User: This site on a Bacteroidota dihydrofolate reductase combines a cleft of hydrophobic side chains and backbone polar groups with a rim of acidic residues. How does a 66-residue helical minibinder suit both kinds of surface?

Target sequence: MKKVKLYIAMSLNGKIAAADGGVDWLEAIPNPDDSDYGYSNFYDSIDTTVQGHATYKEILSWDIEFPYLSKRNYVFTRDETKRDDRNAMFVSKNPVDFMRDLKLKDGKDIWLIGGGQINTLLLNAGLIDEIQVYVMPIILTEGINLFEALPNETGLHLESSKTYASGAVEMLYTIK

Starting binder: MSLKELVRKLYRRFLRRFAKEAGLSDSDEEKVTEKFKKSPLYEKFKSLAGFLMFQAIESKRAKKNR

Modelled complex:
């Protein structure tokens, strides 16, 4: 069975984005070992991605090759007229039921890319298994939350933690 | 800075580091690039770029939500 995994960096005060909309806040934090913050190992642990349609449109707006072509990619949309394209399959009906069926398949795990509305939908349906978070050594003035709308109060179990030379702290949580 | 510019800046930094560590700082750039792309340092560049690219998705979404 597949696990549904979140993977994210955030400020000490819980912001996953800076006010300017860029990654300059992450680049500004010294990274003496050029650590990828577990990205390579995380990416190798998944064979499937799942994302909202707004997130998909944002990636396409970058005028680059779709970065996750080696994976099976699903895009949740309310637009029933959308057809699969060369990058991804579109899912317009019953996203919770679709995710339950997807989790029963063999293979590697599922990366829940986001955004915050899909994150909350799946959290509240009990369908998120792991959260791999990096708390970065910065406080940001404003930003967005990892979970939008009304996430249910949810208990977490800490599985492991690790510090980085940059001052980042990795925490791996499970939801049980 | 655009995501493309950031990735190019990161690439050049890793390429220069490779050339220095391999003793190829005065070598032909095409030959150095060929060797770099077969090296473990290139794999490290790609994984760090992948992390930054993903985090850029979340950052741009925050700006649009304002």
């Amino acid at each position: 069975m597949k696990k549904v995994k979140l993977y994210i960096a955030m400020s000490l005060n819980g912001k996953i984005a800076a006010a300017d909309g860029g990654v300059d806040w992450l680049e500004a934090i010294p990274n003496p070992d050029d650590s990828d913050y577990g990205y390579s190992n995380f990416y190798d642990s998944i064979d499937t991605t799942v994302q909202g349609h707004a997130t998909y449109k944002e990636i396409l707006s970058w005028d680059i090759e779709f970065p996750y072509l080696s994976k099976r990619n699903y895009v949740f949309t309310r637009d029933e007229t959308k057809r699969d394209d060369r990058n991804a399959m579109f899912v317009s009906k019953n996203p919770v039921d679709f995710m339950r069926d997807l989790k029963l398949k063999d293979g590697k795990d599922i990366w829940l890319i986001g955004g915050g509305q899909i994150n909350t939908l799946l959290l509240n349906a009990g369908l998120i298994d792991e959260i791999q978070v990096y708390v970065m050594p910065i406080i940001l003035t404003e930003g967005i939350n990892l979970f939008e709308a009304l996430p249910n109060e949810t208990g977490l179990h800490l599985e492991s933690s690790k510090t980085y030379a940059s001052g980042a702290v990795e925490m791996l949580y499970t939801i049980k | 800075m655009s995501l493309k510019e950031l990735v190019r800046k990161l690439y050049r930094r890793f390429l220069r580091r490779f050339a220095k560590e391999a003793g190829l700082s005065d070598s032909d750039e095409e030959k150095v690039t060929e060797k770099f792309k077969k090296s473990p340092l290139y794999e490290k560049f790609k994984s760090l770029a992948g992390f930054l690219m993903f985090q850029a998705i979340e950052s741009k979404r925050a700006k649009k939500n304002r």

Advisor: At the start, the binder's third helix reaches into the cleft while its first helix lies along the rim. The structures and binding changes discussed here are all predictions, with nothing measured. Each trial edits the incumbent, meaning the best design so far, and is compared with it.

User: What does F14R do in the first helix?

Advisor: Computed binding goes down sharply, so the starting design remains the incumbent. Binder Phe14 rests against target Asp34, which might seem a natural partner for arginine. The variant cannot be placed reliably on the target, however, so there are no new contacts to explain the drop.

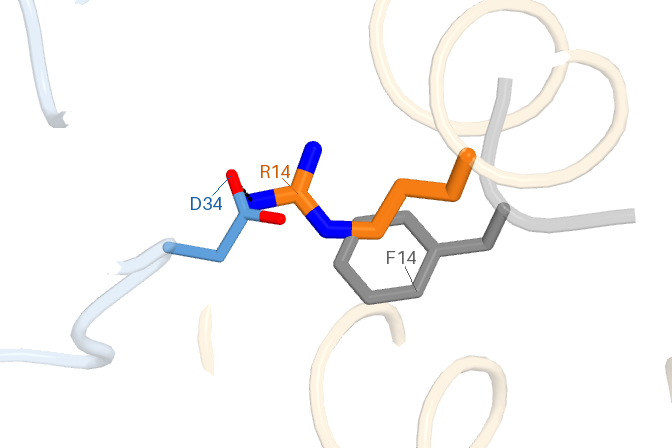
F14R is shown near target Asp34, with the old side chain gray, the new one orange and the target blue. In every panel, a dashed line is a polar contact in that particular model; the text follows the consensus of the predictions, so the two can differ.

User: How about L48R with A62W, both in the third helix?

Advisor: Computed binding goes down, and neither edit is kept. Binder Leu48 lies against target Asp34 and Asp36, whereas arginine forms salt bridges with target Glu27 and Asp34. Meanwhile, binder Lys9 loses its own bridge to Glu27, so the new charge may partly replace an existing pairing. Binder Trp62 keeps alanine's contact with target Ile144 and adds Gly143. Either edit could be responsible.

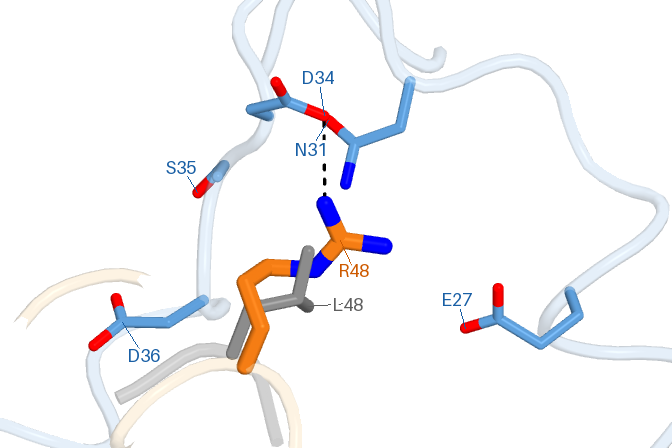
L48R is shown with target Glu27, Asp34 and Asp36.

User: And L6F, in the first helix?

Advisor: Computed binding holds about level, and the incumbent stays. Binder Leu6 and its replacement both lean on target Glu27, so the larger ring finds no new partner.

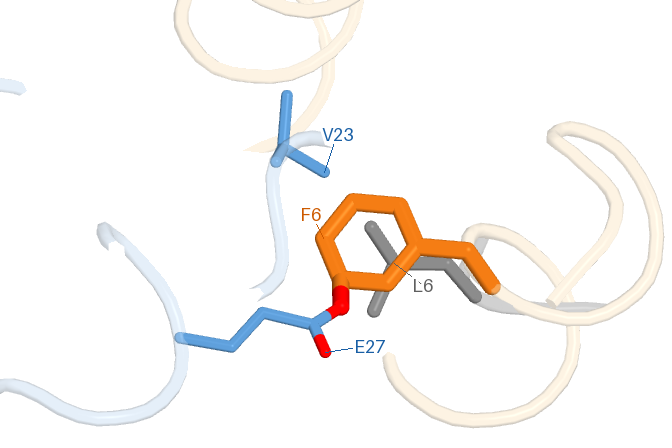
L6F appears beside target Val23 and Glu27.

User: What happens with E58W in the third helix?

Advisor: Computed binding goes up, making this variant the incumbent. Binder Glu58 sits against target Ile8 and Ile16, whose hydrocarbon side chains cannot balance its charge. Tryptophan keeps the Ile16 contact and extends across target Ile113, Gly114 and Gly115. Glycines leave their backbone accessible to a flat ring, so the gain plausibly comes from covering that surface, removing a poorly placed charge, or both.

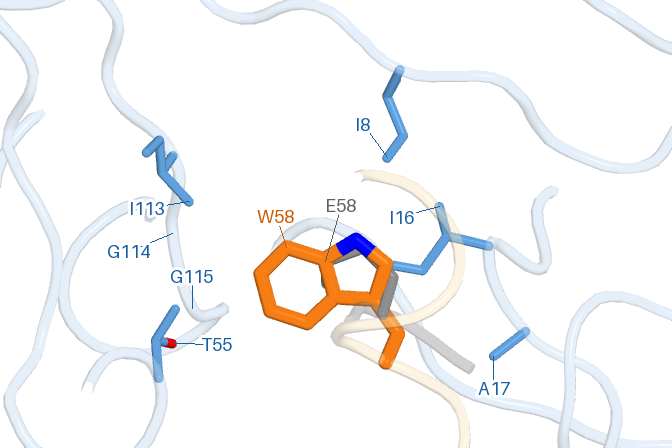
E58W is shown among target Ile8, Ile16, Ile113, Gly114 and Gly115.

User: What about S47R and W58V on that same helix?

Advisor: The pair sends computed binding down and is set aside. Binder Arg47 still meets target Asp36 and Ser40 but lacks serine's hydrogen bond to Asp36. Binder Val58 touches target Ile113 while giving up Ile16, Gly114 and Gly115. Valine is probably too small to cover the same surface, though the accompanying edit prevents a firm attribution.

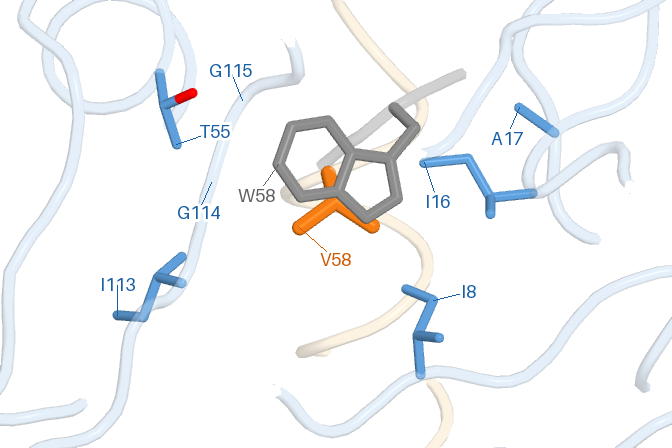
W58V is drawn with target Ile16, Ile113, Gly114 and Gly115.

User: How does L3Y fare, near the start of the first helix?

Advisor: It leaves computed binding about the same and is not adopted. Binder Tyr3 rests on target Trp62 just as leucine does, suggesting that this contact has no need for an aromatic partner. Elsewhere, binder Trp58 gains target Ile8, while binder Lys4 loses a salt bridge to target Asp63.

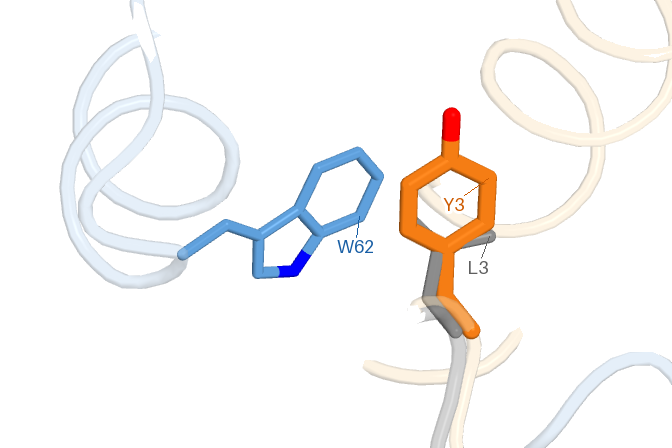
L3Y is shown next to target Trp62.

User: What comes of K44R with L48Q in the third helix?

Advisor: Computed binding goes down, so the incumbent stands. Binder Arg44 preserves lysine's hydrogen bond to the backbone of target Asp33 but loses contact with Asp34. Binder Gln48 keeps leucine's neighbours, adds target Ser35 and hydrogen-bonds to the Asp34 backbone. Polar groups give up water to make such bonds, which may cancel the benefit, but this trial does not separate the edits.

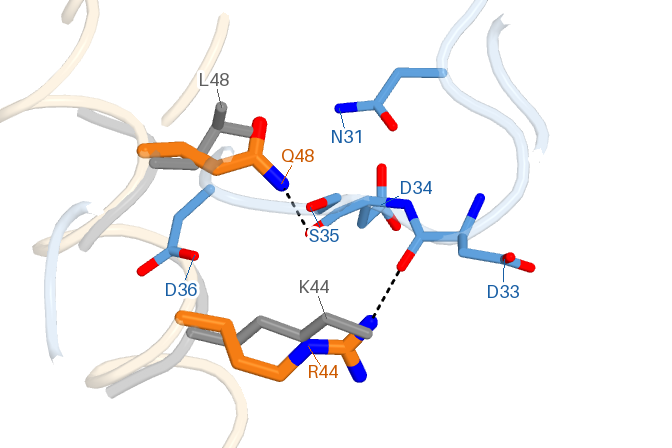
L48Q and K44R appear with target Asp33, Asp34, Ser35 and Asp36.

User: And L48K by itself?

Advisor: With this edit computed binding goes down, and binder Leu48 stays. Lysine keeps the contacts with target Asp34 and Asp36 and adds a salt bridge to Asp34. However, binder Phe14 leaves Asp34, binder Lys9 loses its bridge to target Glu27, and binder Lys44 loses its bond to target Asp33. The new pairing seems to come at the expense of the surrounding fit.

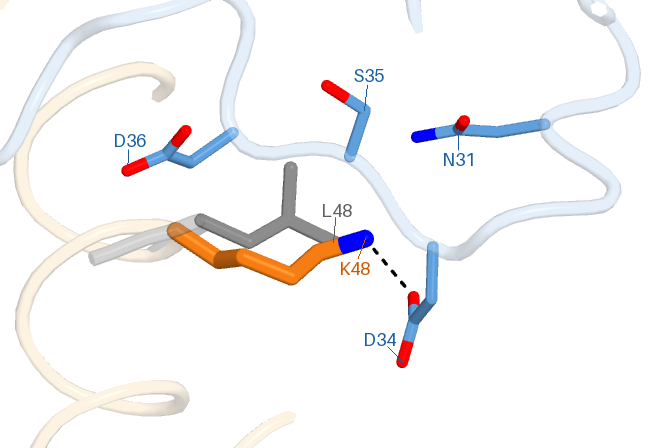
L48K is shown beside target Asn31, Asp34, Ser35 and Asp36.

User: What about R17F in the first helix with K63E in the third?

Advisor: There is little change in computed binding, and neither is carried forward. Binder Arg17 forms a salt bridge with target Asp34, while phenylalanine finds no lasting partner. At binder position 63, glutamate keeps lysine's contact with target Gly21 but loses Asp20. Neither positive charge appears essential.

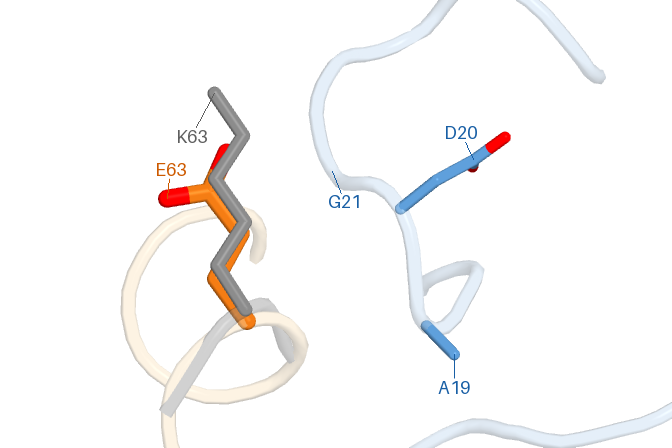
K63E is drawn near target Ala19, Asp20 and Gly21.

User: How do F54L and A62V do in the third helix?

Advisor: Together they take computed binding down, leaving the incumbent in place. Binder Phe54 nestles against target Tyr7, Ile8, Trp111 and Ile113, and leucine retains only Tyr7 and Trp111. Binder Val62 loses alanine's contacts with target Ala19 and Ile144. An underfilled hydrophobic pocket is a reasonable explanation, although A62V may contribute.

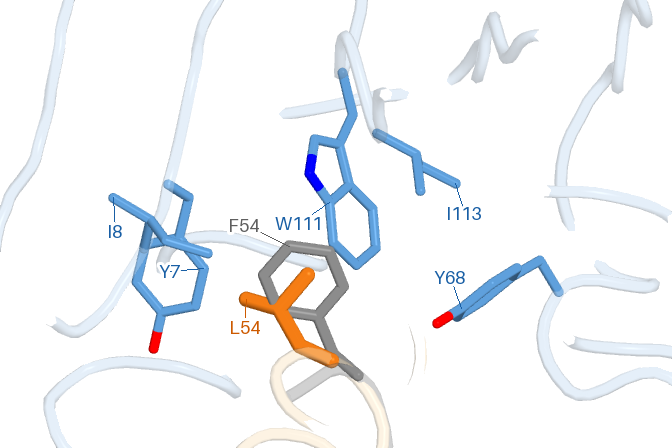
F54L appears among target Tyr7, Ile8, Trp111 and Ile113.

User: What is the result of F51M with L52H, also in the third helix?

Advisor: Computed binding goes down steeply, and both are discarded. Binder Phe51 fits among target Tyr7, Ala9, Leu26, Tyr37 and Tyr39, and methionine keeps all but Ala9. Binder Leu52 only grazes target Val23 and Leu26, whereas histidine presses against Leu26 and Glu27. A flexible chain may substitute poorly for a ring among tyrosines, or histidine may be too polar for its position. The trial cannot tell these apart.

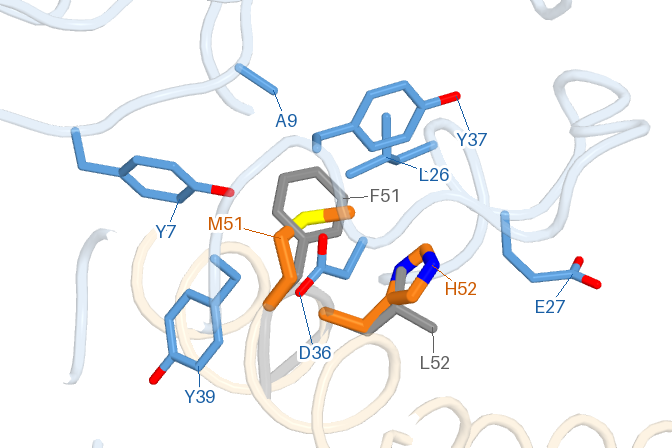
F51M and L52H are shown with target Tyr7, Ala9, Leu26, Glu27, Tyr37 and Tyr39.

User: And K4H in the first helix with A62G in the third?

Advisor: Computed binding is essentially unchanged, as is the incumbent. Binder Lys4's salt bridge to target Asp63 gives way to a faint histidine contact with target Trp62 and Ile64. Binder Gly62 lets go of target Ala19 and Ile144. These contacts look dispensable, which hints that F54L matters more than A62V in that earlier pair.

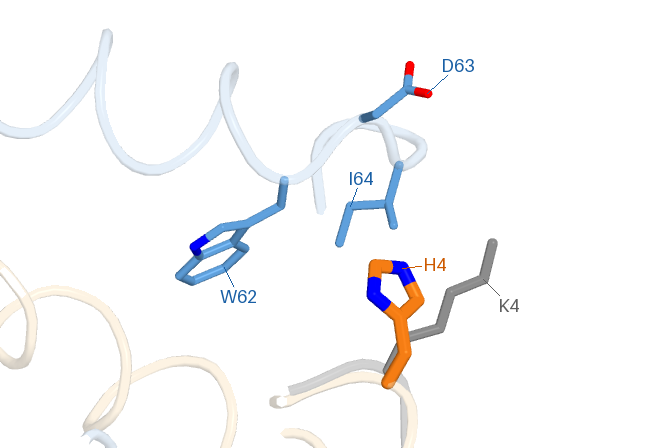
K4H is shown near target Trp62, Asp63 and Ile64.

User: What do I57L and S59H do in the third helix?

Advisor: Computed binding stays roughly where it is, so neither is retained. Binder Leu57 keeps isoleucine's contacts with target Thr55, Ile59 and Trp62 and adds target Glu58. Binder Ser59 lies against target Gly21 and Gly22, while histidine instead hydrogen-bonds to target Glu58, which binder Lys60 no longer touches. The gains and losses may simply offset each other.

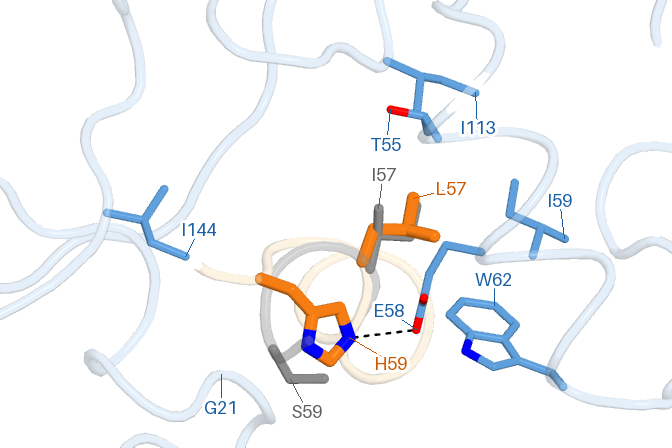
I57L and S59H appear with target Gly21, Thr55, Glu58, Ile59 and Trp62.

User: How about M1N at the binder's amino terminus with Q55Y in the third helix?

Advisor: Computed binding goes down by a wide margin, and the pair is dropped. Binder Met1 only brushes target Asp24 and Glu27, and asparagine makes no stable contact. Binder Gln55 hydrogen-bonds to the backbones of target Ala9 and Ile16. Tyrosine loses the Ala9 bond, keeps the Ile16 bond and adds others to target Trp25 and the Ala17 backbone. The richer contacts do not explain the drop. Glutamine's amide may suit this backbone better than a bulky phenol, but Q55Y is not tested alone.

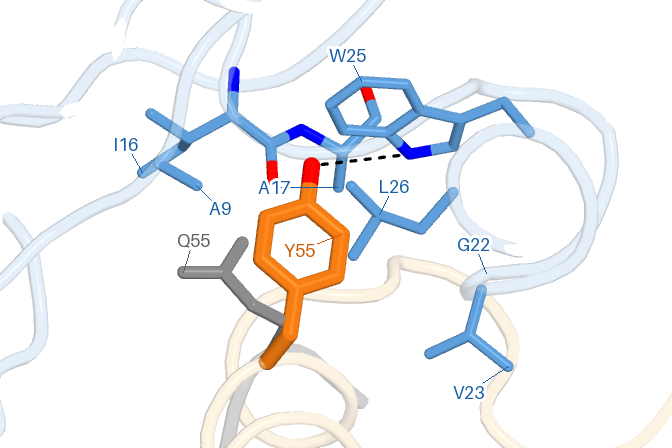
Q55Y is drawn among target Ala9, Ile16, Ala17, Trp25 and Leu26.

User: What if L48K comes with S59D in the third helix?

Advisor: That combination moves computed binding down and is not kept. Binder Lys48 again bridges to target Asp34 while binder Lys9 loses target Glu27. Binder Asp59 stays against target Gly21 and Gly22, like serine, and hydrogen-bonds to the Gly22 backbone. Since L48K is unfavorable alone, it could account for the result.

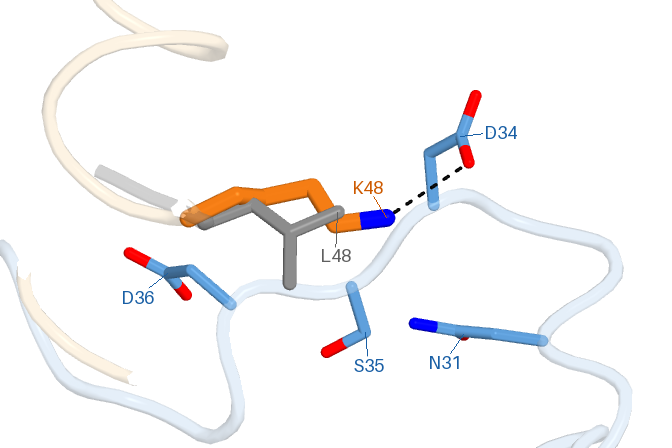
L48K appears with target Asp34, Ser35 and Asp36.

User: What about L3I in the first helix with S47G in the third?

Advisor: Computed binding goes up, and both edits join E58W in the new incumbent. Binder Ile3 meets target Trp62 as leucine does. Binder Gly47 gives up serine's hydrogen bond to target Asp36 and only skims Asp36, Tyr39 and Ser40. Elsewhere, binder Leu52 gains target Leu26 and binder Trp58 gains target Ile8, while some contacts with target Glu27 and Asp34 disappear. Removing a side chain might let the helix settle into the cleft, but neither edit can be credited alone.

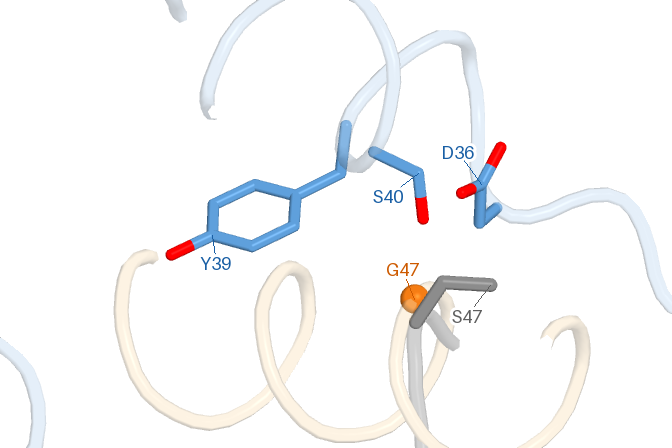
S47G is shown beside target Asp36, Tyr39 and Ser40.

User: And L48P, in the third helix?

Advisor: It drives computed binding far down, so the incumbent holds. Binder Pro48 touches target Asp36 as leucine does, but binder Lys44 loses its bond to target Asp33, and binder Lys4 its bridge to target Asp63. Proline lacks the backbone hydrogen that a helix uses for bonding, so it may distort this stretch, particularly beside the binder's flexible Gly47.

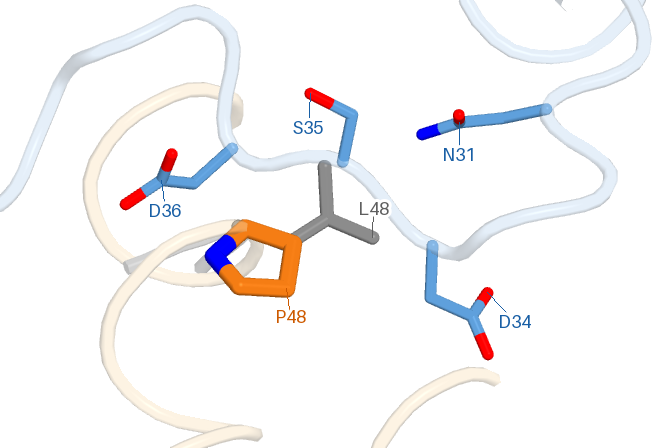
L48P is drawn near target Asn31, Asp34, Ser35 and Asp36.

User: Which design comes out best overall?

Advisor: The one carrying L3I, S47G and E58W, whose computed binding is far above that of the start and whose interface is predicted with confidence.

Final binder: MSIKELVRKLYRRFLRRFAKEAGLSDSDEEKVTEKFKKSPLYEKFKGLAGFLMFQAIWSKRAKKNR

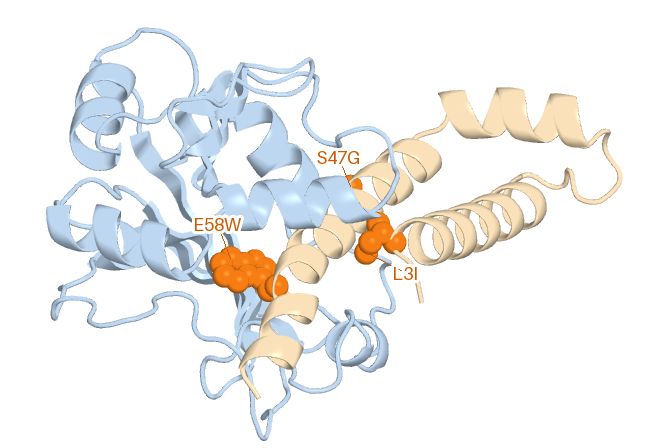
The whole complex shows the target in pale blue and the binder in pale orange, with side chains that differ from the start as orange spheres.

User: So what does this target want from a binder?

Advisor: The predictions favor a helix that fills the cleft with aromatic side chains. The clearest case is binder Trp58, lying against target Ile8, Ile16, Gly114 and Gly115. They also favor keeping binder Phe51 among the target's tyrosines, Phe54 in its hydrophobic pocket, Leu52 beside target Val23 and Leu26, and Gln55 bonded to the target backbone, although that evidence comes from paired edits. Isoleucine at binder position 3 and glycine at 47 are favored as a pair.

Along the acidic rim, the predictions favor retaining binder Phe14 and Leu48, while the substitutions tried at binder positions 4, 6, 17, 57 and 63 appear tolerated. They argue against arginine at 14, against positively charged or polar residues and proline at 48, and, less firmly, against shrinking the cleft's aromatic side chains. An extra salt bridge or hydrogen bond does not by itself raise predicted binding here, so each should be weighed against the contacts it displaces.